Designing a nanobody against a Rhizobium DUF982 domain-containing protein

This site on a DUF982 domain-containing protein from Rhizobium poses a mixed chemical problem. Its helices and adjoining loop put aromatic and aliphatic side chains next to charges and backbone polar groups, so a binder has to cover greasy surface while leaving the polar atoms with partners. Every structure and outcome here comes from a structure prediction model, and no binding was measured.

Target sequence: MGKKDIGKFQPVRIKLGGRFRVVRTVHHAYKLMVTEWPIHDGPALYRAEVTCLDAFNDATPAAEVRKKFLVAASEAHLEYVV

Starting nanobody (VHH): QVQLVESGGGSVQAGGSLRLSCAASGNTFSINGMGWFRQAPGKEREGVAALNKVIDDAYYADSVKGRFTVSLDNAKNTVYLQMNSLKPEDTALYYCAADTLGFSTRRFERPKGDYWGQGTQVTVSA

The two are predicted to dock like this:
Amino acid sequence: MGKKDIGKFQPVRIKLGGRFRVVRTVHHAYKLMVTEWPIHDGPALYRAEVTCLDAFNDATPAAEVRKKFLVAASEAHLEYVV
Amino acid sequence: QVQLVESGGGSVQAGGSLRLSCAASGNTFSINGMGWFRQAPGKEREGVAALNKVIDDAYYADSVKGRFTVSLDNAKNTVYLQMNSLKPEDTALYYCAADTLGFSTRRFERPKGDYWGQGTQVTVSA
Repeated sequence: MGKKDIGKFQPVRIKLGGRFRVVRTVHHAYKLMVTEWPIHDGPALYRAEVTCLDAFNDATPAAEVRKKFLVAASEAHLEYVV
Repeated sequence: QVQLVESGGGSVQAGGSLRLSCAASGNTFSINGMGWFRQAPGKEREGVAALNKVIDDAYYADSVKGRFTVSLDNAKNTVYLQMNSLKPEDTALYYCAADTLGFSTRRFERPKGDYWGQGTQVTVSA
């Protein structure tokens, strides 16, 4: 397994499927983007997913994932609180 | 850079079982998803069952849930599809696919993959 607890960042509260989720790890951000994201495609979504993979390989800090995740959330018109 | 080789297709009577295998070779470190898609004559390719290796979870088409199981042997870089309780409607060309981003709901429902096998025929007679 090994990937579920990699990379913590300052929490983001994001509304998905009518309820807020607290996102504080690279793995959780990746999971939401691949399972519950409301749009089909988007350049910010793609970049955030790639950045998660880079973080899993220790190629970028978790804080960079958080930044890309928020841009992807804005792209998808998702409500979030930082 | 990734080659996919399927095996295990064939003909079976309704109610029977088959197990498909797909061995990946080459630069497999970049693969975060593997799975199975199918195309029946006159229909568009559709997702059957796929794994996302990052979240250790699987996607299944509603039509196969409870009958098909996708699994992965990481040591052999081989994905399997166990198909039980087969129906004539399962007749199709079954493709193995691999994906670098990992499969998502979107990449499963609108079938996309970075690498594809040649396909193996499954035929289920009444």

Numbering is sequential along each chain and follows no antibody scheme. At the start, the binder's CDR2 meets target H27, Y30, K31, V34 and F56, while CDR3 reaches from target Y30 and V34 to the loop around H40 and the helix carrying Y46 and E49. Each design is made from the incumbent, the best design so far, and compared with it.

1. R106K, in CDR3, is predicted to be harmless, with no real gain either. The arginine hydrogen-bonds to the backbone of target M33 and H40, rests against H40 and L45, and forms a salt bridge with E49. Lysine keeps only the H40 packing, while binder R110 gains a hydrogen bond to that histidine, which may offset some of the loss. The starting design remains the incumbent.

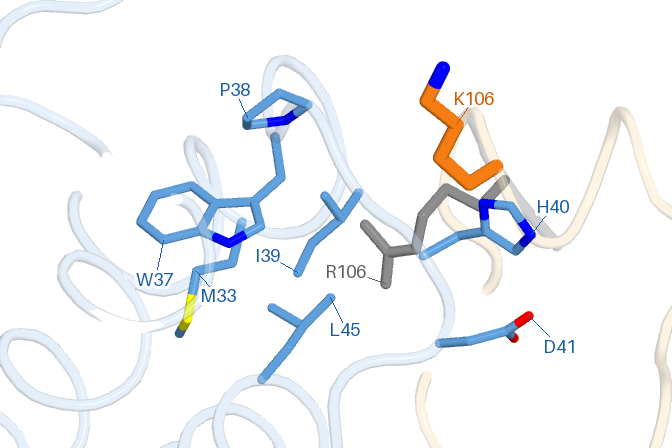
R106K near target M33, H40 and L45, with the old side chain in gray, the new one in orange and target residues in blue. Dashes in these pictures mark polar contacts in a single prediction; the description keeps to bonds found in a majority of the models.

2. L101Y and S104G, both in CDR3, are together predicted to weaken binding. Tyrosine keeps the leucine's backbone hydrogen bond to target Y30 and its contact with Y46 but loses V50, and glycine gives up most of the serine's contact with target V34. Hydrogen bonds from binder V54 and Y59 also go, although binder I55 gains target H27 and binder K112 pairs with target D41. This design cannot apportion the blame, and neither edit is kept.

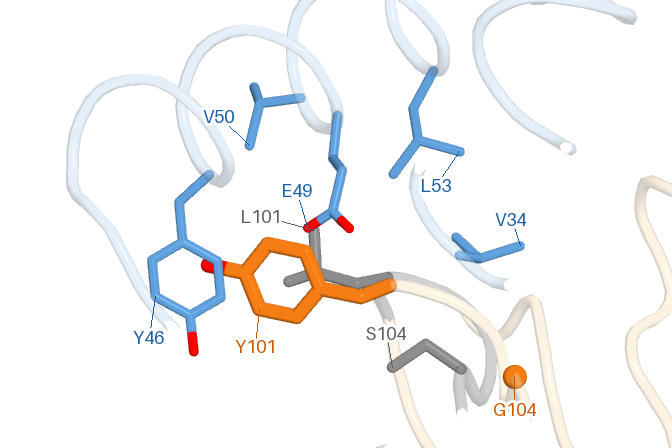
L101Y and S104G with target V34, Y46, E49, V50 and L53.

3. With P111G and K112Y in CDR3, predicted affinity rises. Neither original residue has a lasting contact with the target, nor does the new glycine, but Y112 lies against target H40. Binder R106 trades its hydrogen bond to the target backbone at H40 for one at W37 and loses its E49 salt bridge. Ring packing on the histidine may help, as may a more flexible loop, but the two are not separated. Both edits enter the incumbent.

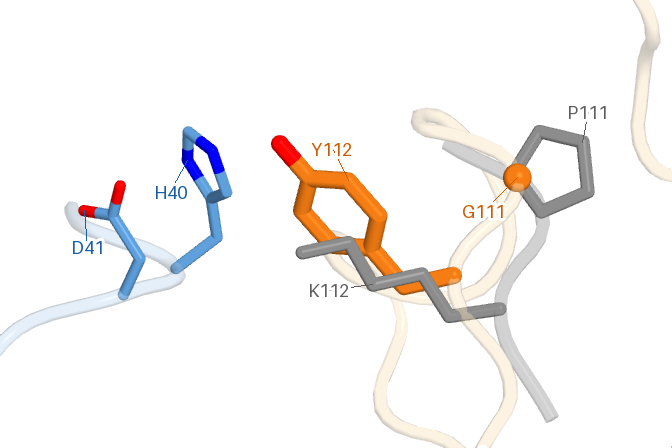
P111G and K112Y with target H40 and D41.

4. I55Y in CDR2 and T100Y in CDR3 are predicted to be very harmful as a pair. In the incumbent, I55 sits against target Y30, K31 and V34, while T100 only grazes target L53. The edited nanobody cannot be placed reliably, so there are no new contacts to read. Crowding by a bulky ring is plausible, but either edit could be responsible, and both are dropped.

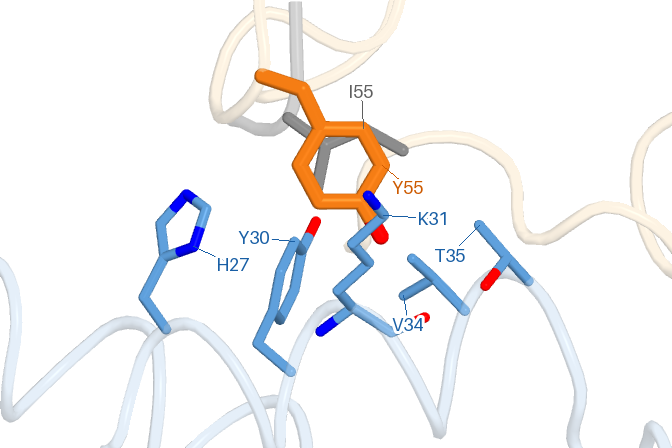
I55Y with target H27, Y30, K31, V34 and T35.

5. R106K, now made alongside G111 and Y112, is predicted to strengthen binding. The arginine here touches target H40 and hydrogen-bonds to the W37 backbone. Lysine instead runs along target P38, I39 and H40, and binder T105 gains contact with target T35. The same edit is neutral in design 1, where arginine has more polar interactions to lose, which may explain the difference. K106 is carried forward.

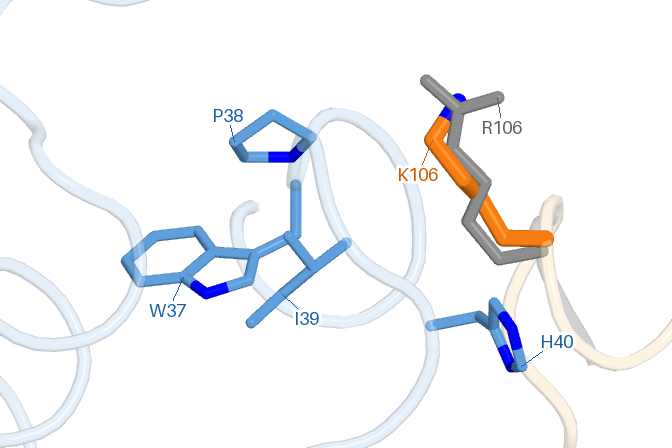
R106K with target W37, P38, I39 and H40.

6. Predicted affinity falls with K53I in CDR2. Neither side chain holds a stable contact with the target, so direct contacts do not explain the result. Elsewhere, binder V54 loses its backbone hydrogen bond to target H27, binder I55 leaves target V34, and binder K106 leaves target I39. That suggests an indirect effect on how the loops sit. The incumbent keeps K53.

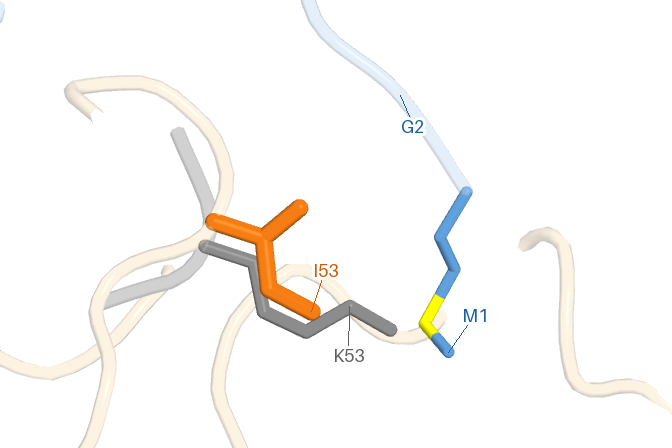
K53I with target M1 and G2.

7. D57Y, in CDR2, is predicted to be helpful. The aspartate has no consistent partner, whereas tyrosine reaches target T35. Binder R107 also gains packing on target H40 and a hydrogen bond to its backbone. Binder I55 exchanges target V34 for H27, and binder V54 loses its hydrogen bond to H27. A likely reading is that a ring covering the threonine is worth more than an unpaired charge. Y57 joins the incumbent.

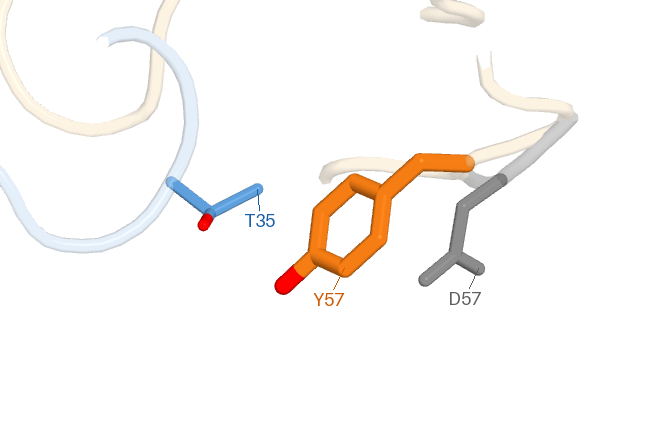
D57Y with target T35.

8. R107G, in CDR3, is predicted to weaken binding greatly. The arginine packs against target H40, hydrogen-bonds to its backbone and forms a salt bridge with E49, linking the target's loop and helix through one residue. Glycine retains only a glancing contact with H40. Losing that link probably accounts for the drop, perhaps along with extra backbone freedom. R107 stays.

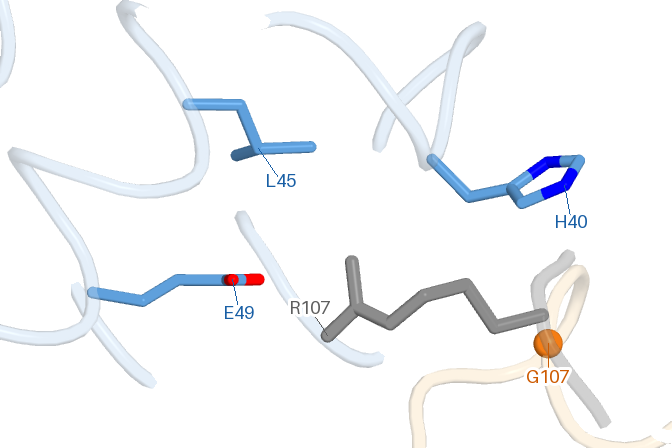
R107G with target H40, L45 and E49.

9. V54I, in CDR2, leaves predicted affinity essentially unchanged. Valine and isoleucine both lie against target Y30 and F56. The extra carbon apparently fits beside these rings without finding anything new to touch, and the incumbent keeps valine.

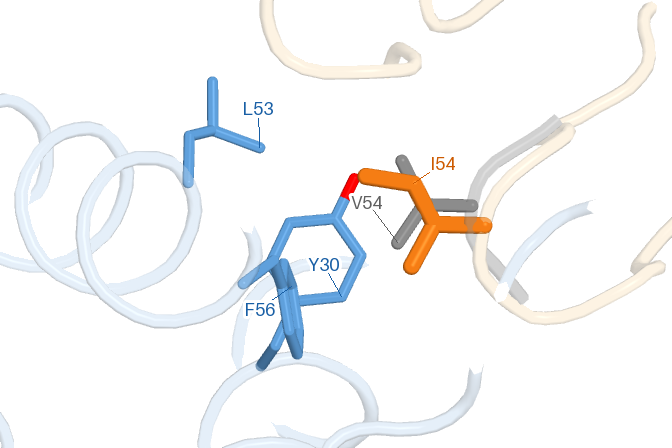
V54I with target Y30, L53 and F56.

10. With V54Y and I55D together in CDR2, predicted affinity falls sharply. The original pair covers a largely aromatic patch, V54 on target Y30 and F56, and I55 on target H27, Y30 and K31. No trustworthy pose emerges for the variant. Tyrosine may be too large, or aspartate too costly to strip of water even near a lysine, but this design cannot say which. Both edits are discarded.

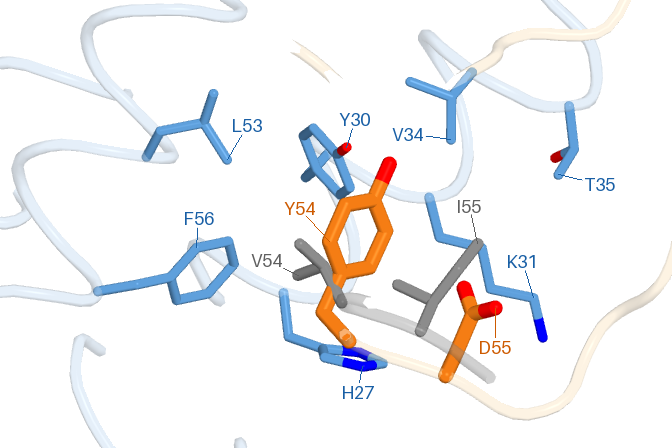
V54Y and I55D, with the variant laid onto the earlier design's pose, near target H27, Y30, K31 and F56.

11. N52D, in CDR2, is predicted to be severely harmful. The asparagine both hydrogen-bonds to target Y30 and packs against it, while the aspartate variant has no dependable placement. The two side chains are nearly the same shape, so the likely cause is chemical: the edit removes a hydrogen-bond donor and puts a negative charge beside an aromatic ring. N52 is retained.

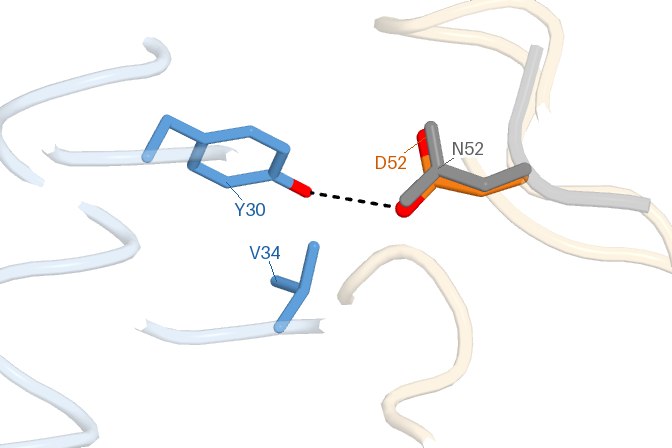
N52D with target Y30 and V34.

12. L101S, in CDR3, brings a large fall in predicted affinity. The backbone hydrogen bond to target Y30 survives, but serine loses the leucine's packing against target Y46 and E49. Binder R107 also loses its hydrogen bond to the target H40 backbone. The backbone interaction alone seems insufficient without a nonpolar side chain covering the helix, and leucine stays.

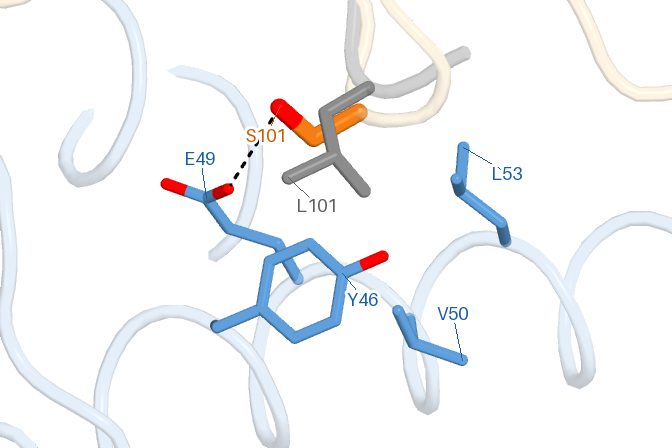
L101S with target Y46, E49, V50 and L53.

13. S104G on its own is predicted to weaken binding substantially. Serine fits against target V34, which glycine hardly reaches. That is a small change in contact for so large an effect, so glycine may also loosen CDR3 next to binder T105, whose backbone pairs with that of target V34. This edit could have contributed to the loss in design 2, though the background differs. It is not kept.

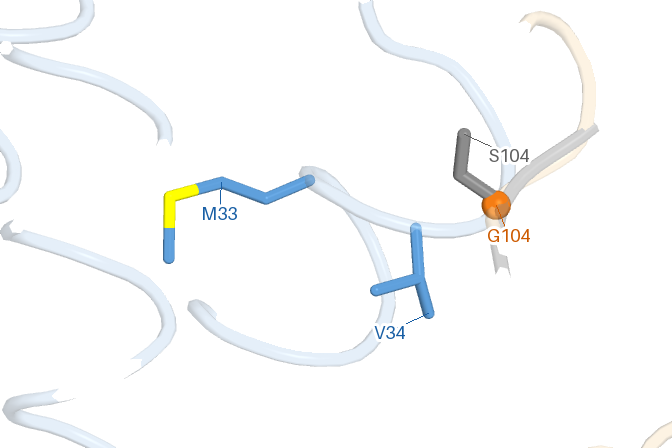
S104G with target M33 and V34.

14. Y57Q, in CDR2, is predicted to be harmful. Glutamine only brushes target T35, where tyrosine packs against it. Binder T105 also loses its T35 packing, and binder R107 loses its hold on target H40. The R107 contacts with H40 arrive with Y57 in design 7 and leave with it here, suggesting that the ring helps seat the wider interface. The incumbent is unchanged.

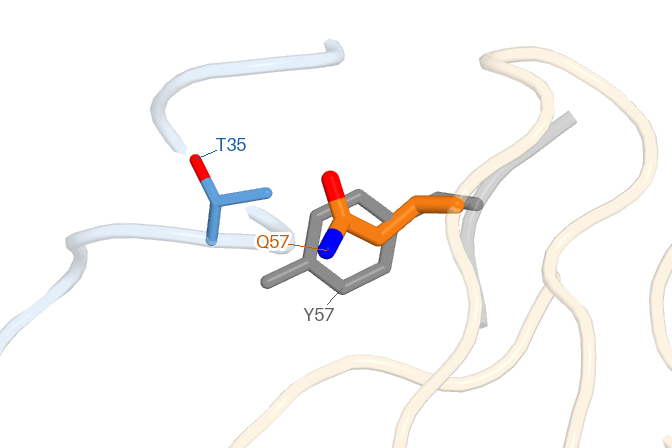
Y57Q with target T35.

15. Predicted affinity falls steeply with L101P in CDR3. Proline keeps the backbone hydrogen bond to target Y30 and the packing against Y46 and E49, so its own contacts do not explain the loss. Elsewhere, binder I55 leaves target H27 and binder Y57 leaves target T35, while binder N32 gains target L53 and binder D114 hydrogen-bonds to target Y46. Proline's constrained backbone may shift the nanobody into a poorer fit. Leucine is kept.

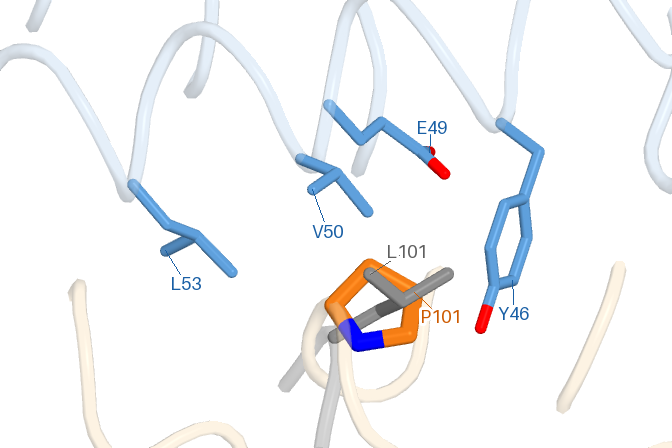
L101P with target Y46, E49, V50 and L53.

16. V54A, in CDR2, is predicted to be harmless. Alanine keeps the contact with target F56 but loses Y30, while binder N32 picks up target L53 and binder Y57 picks up target K31. Those gains may compensate. Taken with V54I, this suggests that the position accepts aliphatic side chains of several sizes. With no clear gain, the incumbent stands.

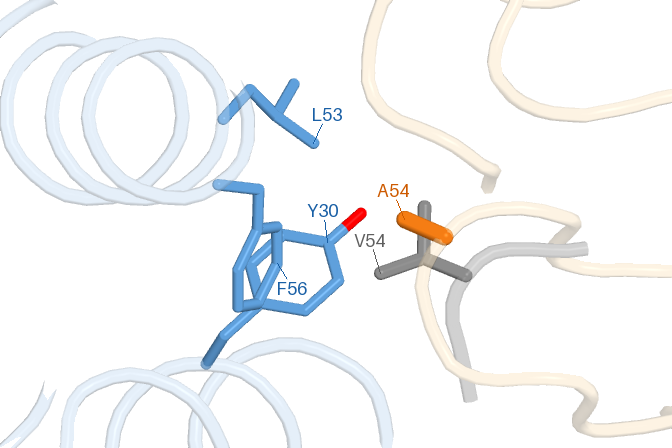
V54A with target Y30, L53 and F56.

The best overall is design 7, which carries D57Y, R106K, P111G and K112Y. It is predicted to bind far better than the starting nanobody, and its interface is modelled with confidence.

Final sequence: QVQLVESGGGSVQAGGSLRLSCAASGNTFSINGMGWFRQAPGKEREGVAALNKVIDYAYYADSVKGRFTVSLDNAKNTVYLQMNSLKPEDTALYYCAADTLGFSTKRFERGYGDYWGQGTQVTVSA

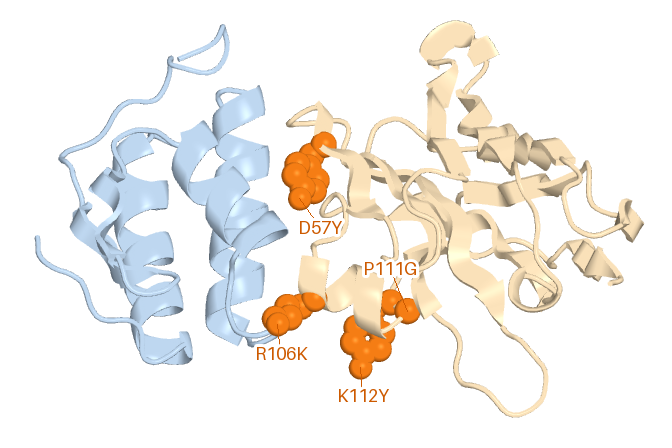
The whole final complex, with the target in pale blue, the binder in pale orange and the side chains that differ from the start as orange spheres.

In CDR2, the predictions favor a neutral amide at binder position 52 against target Y30, a small or medium aliphatic residue at 54 against target F56, and tyrosine at 57 over target T35. Binder I55 covers target H27, Y30 and K31, though it is never edited alone. Binder Y59 and T105 hydrogen-bond to the target V34 backbone and remain untested.

In CDR3, they favor leucine at 101 against target Y46 and E49, serine at 104 beside target V34, and arginine at 107 spanning target H40 and E49. Around the target's loop they prefer binder G111 and Y112, tested only as a pair, with lysine at 106 once that pair is present.

The edits to avoid, on these predictions, are aspartate at binder position 52, serine or proline at 101, and glycine at 104 or 107, along with the pairs I55Y with T100Y and V54Y with I55D. Smaller but clear predicted losses come from glutamine at 57, from L101Y paired with S104G, and from isoleucine at 53, even though that position has no lasting contact with the target.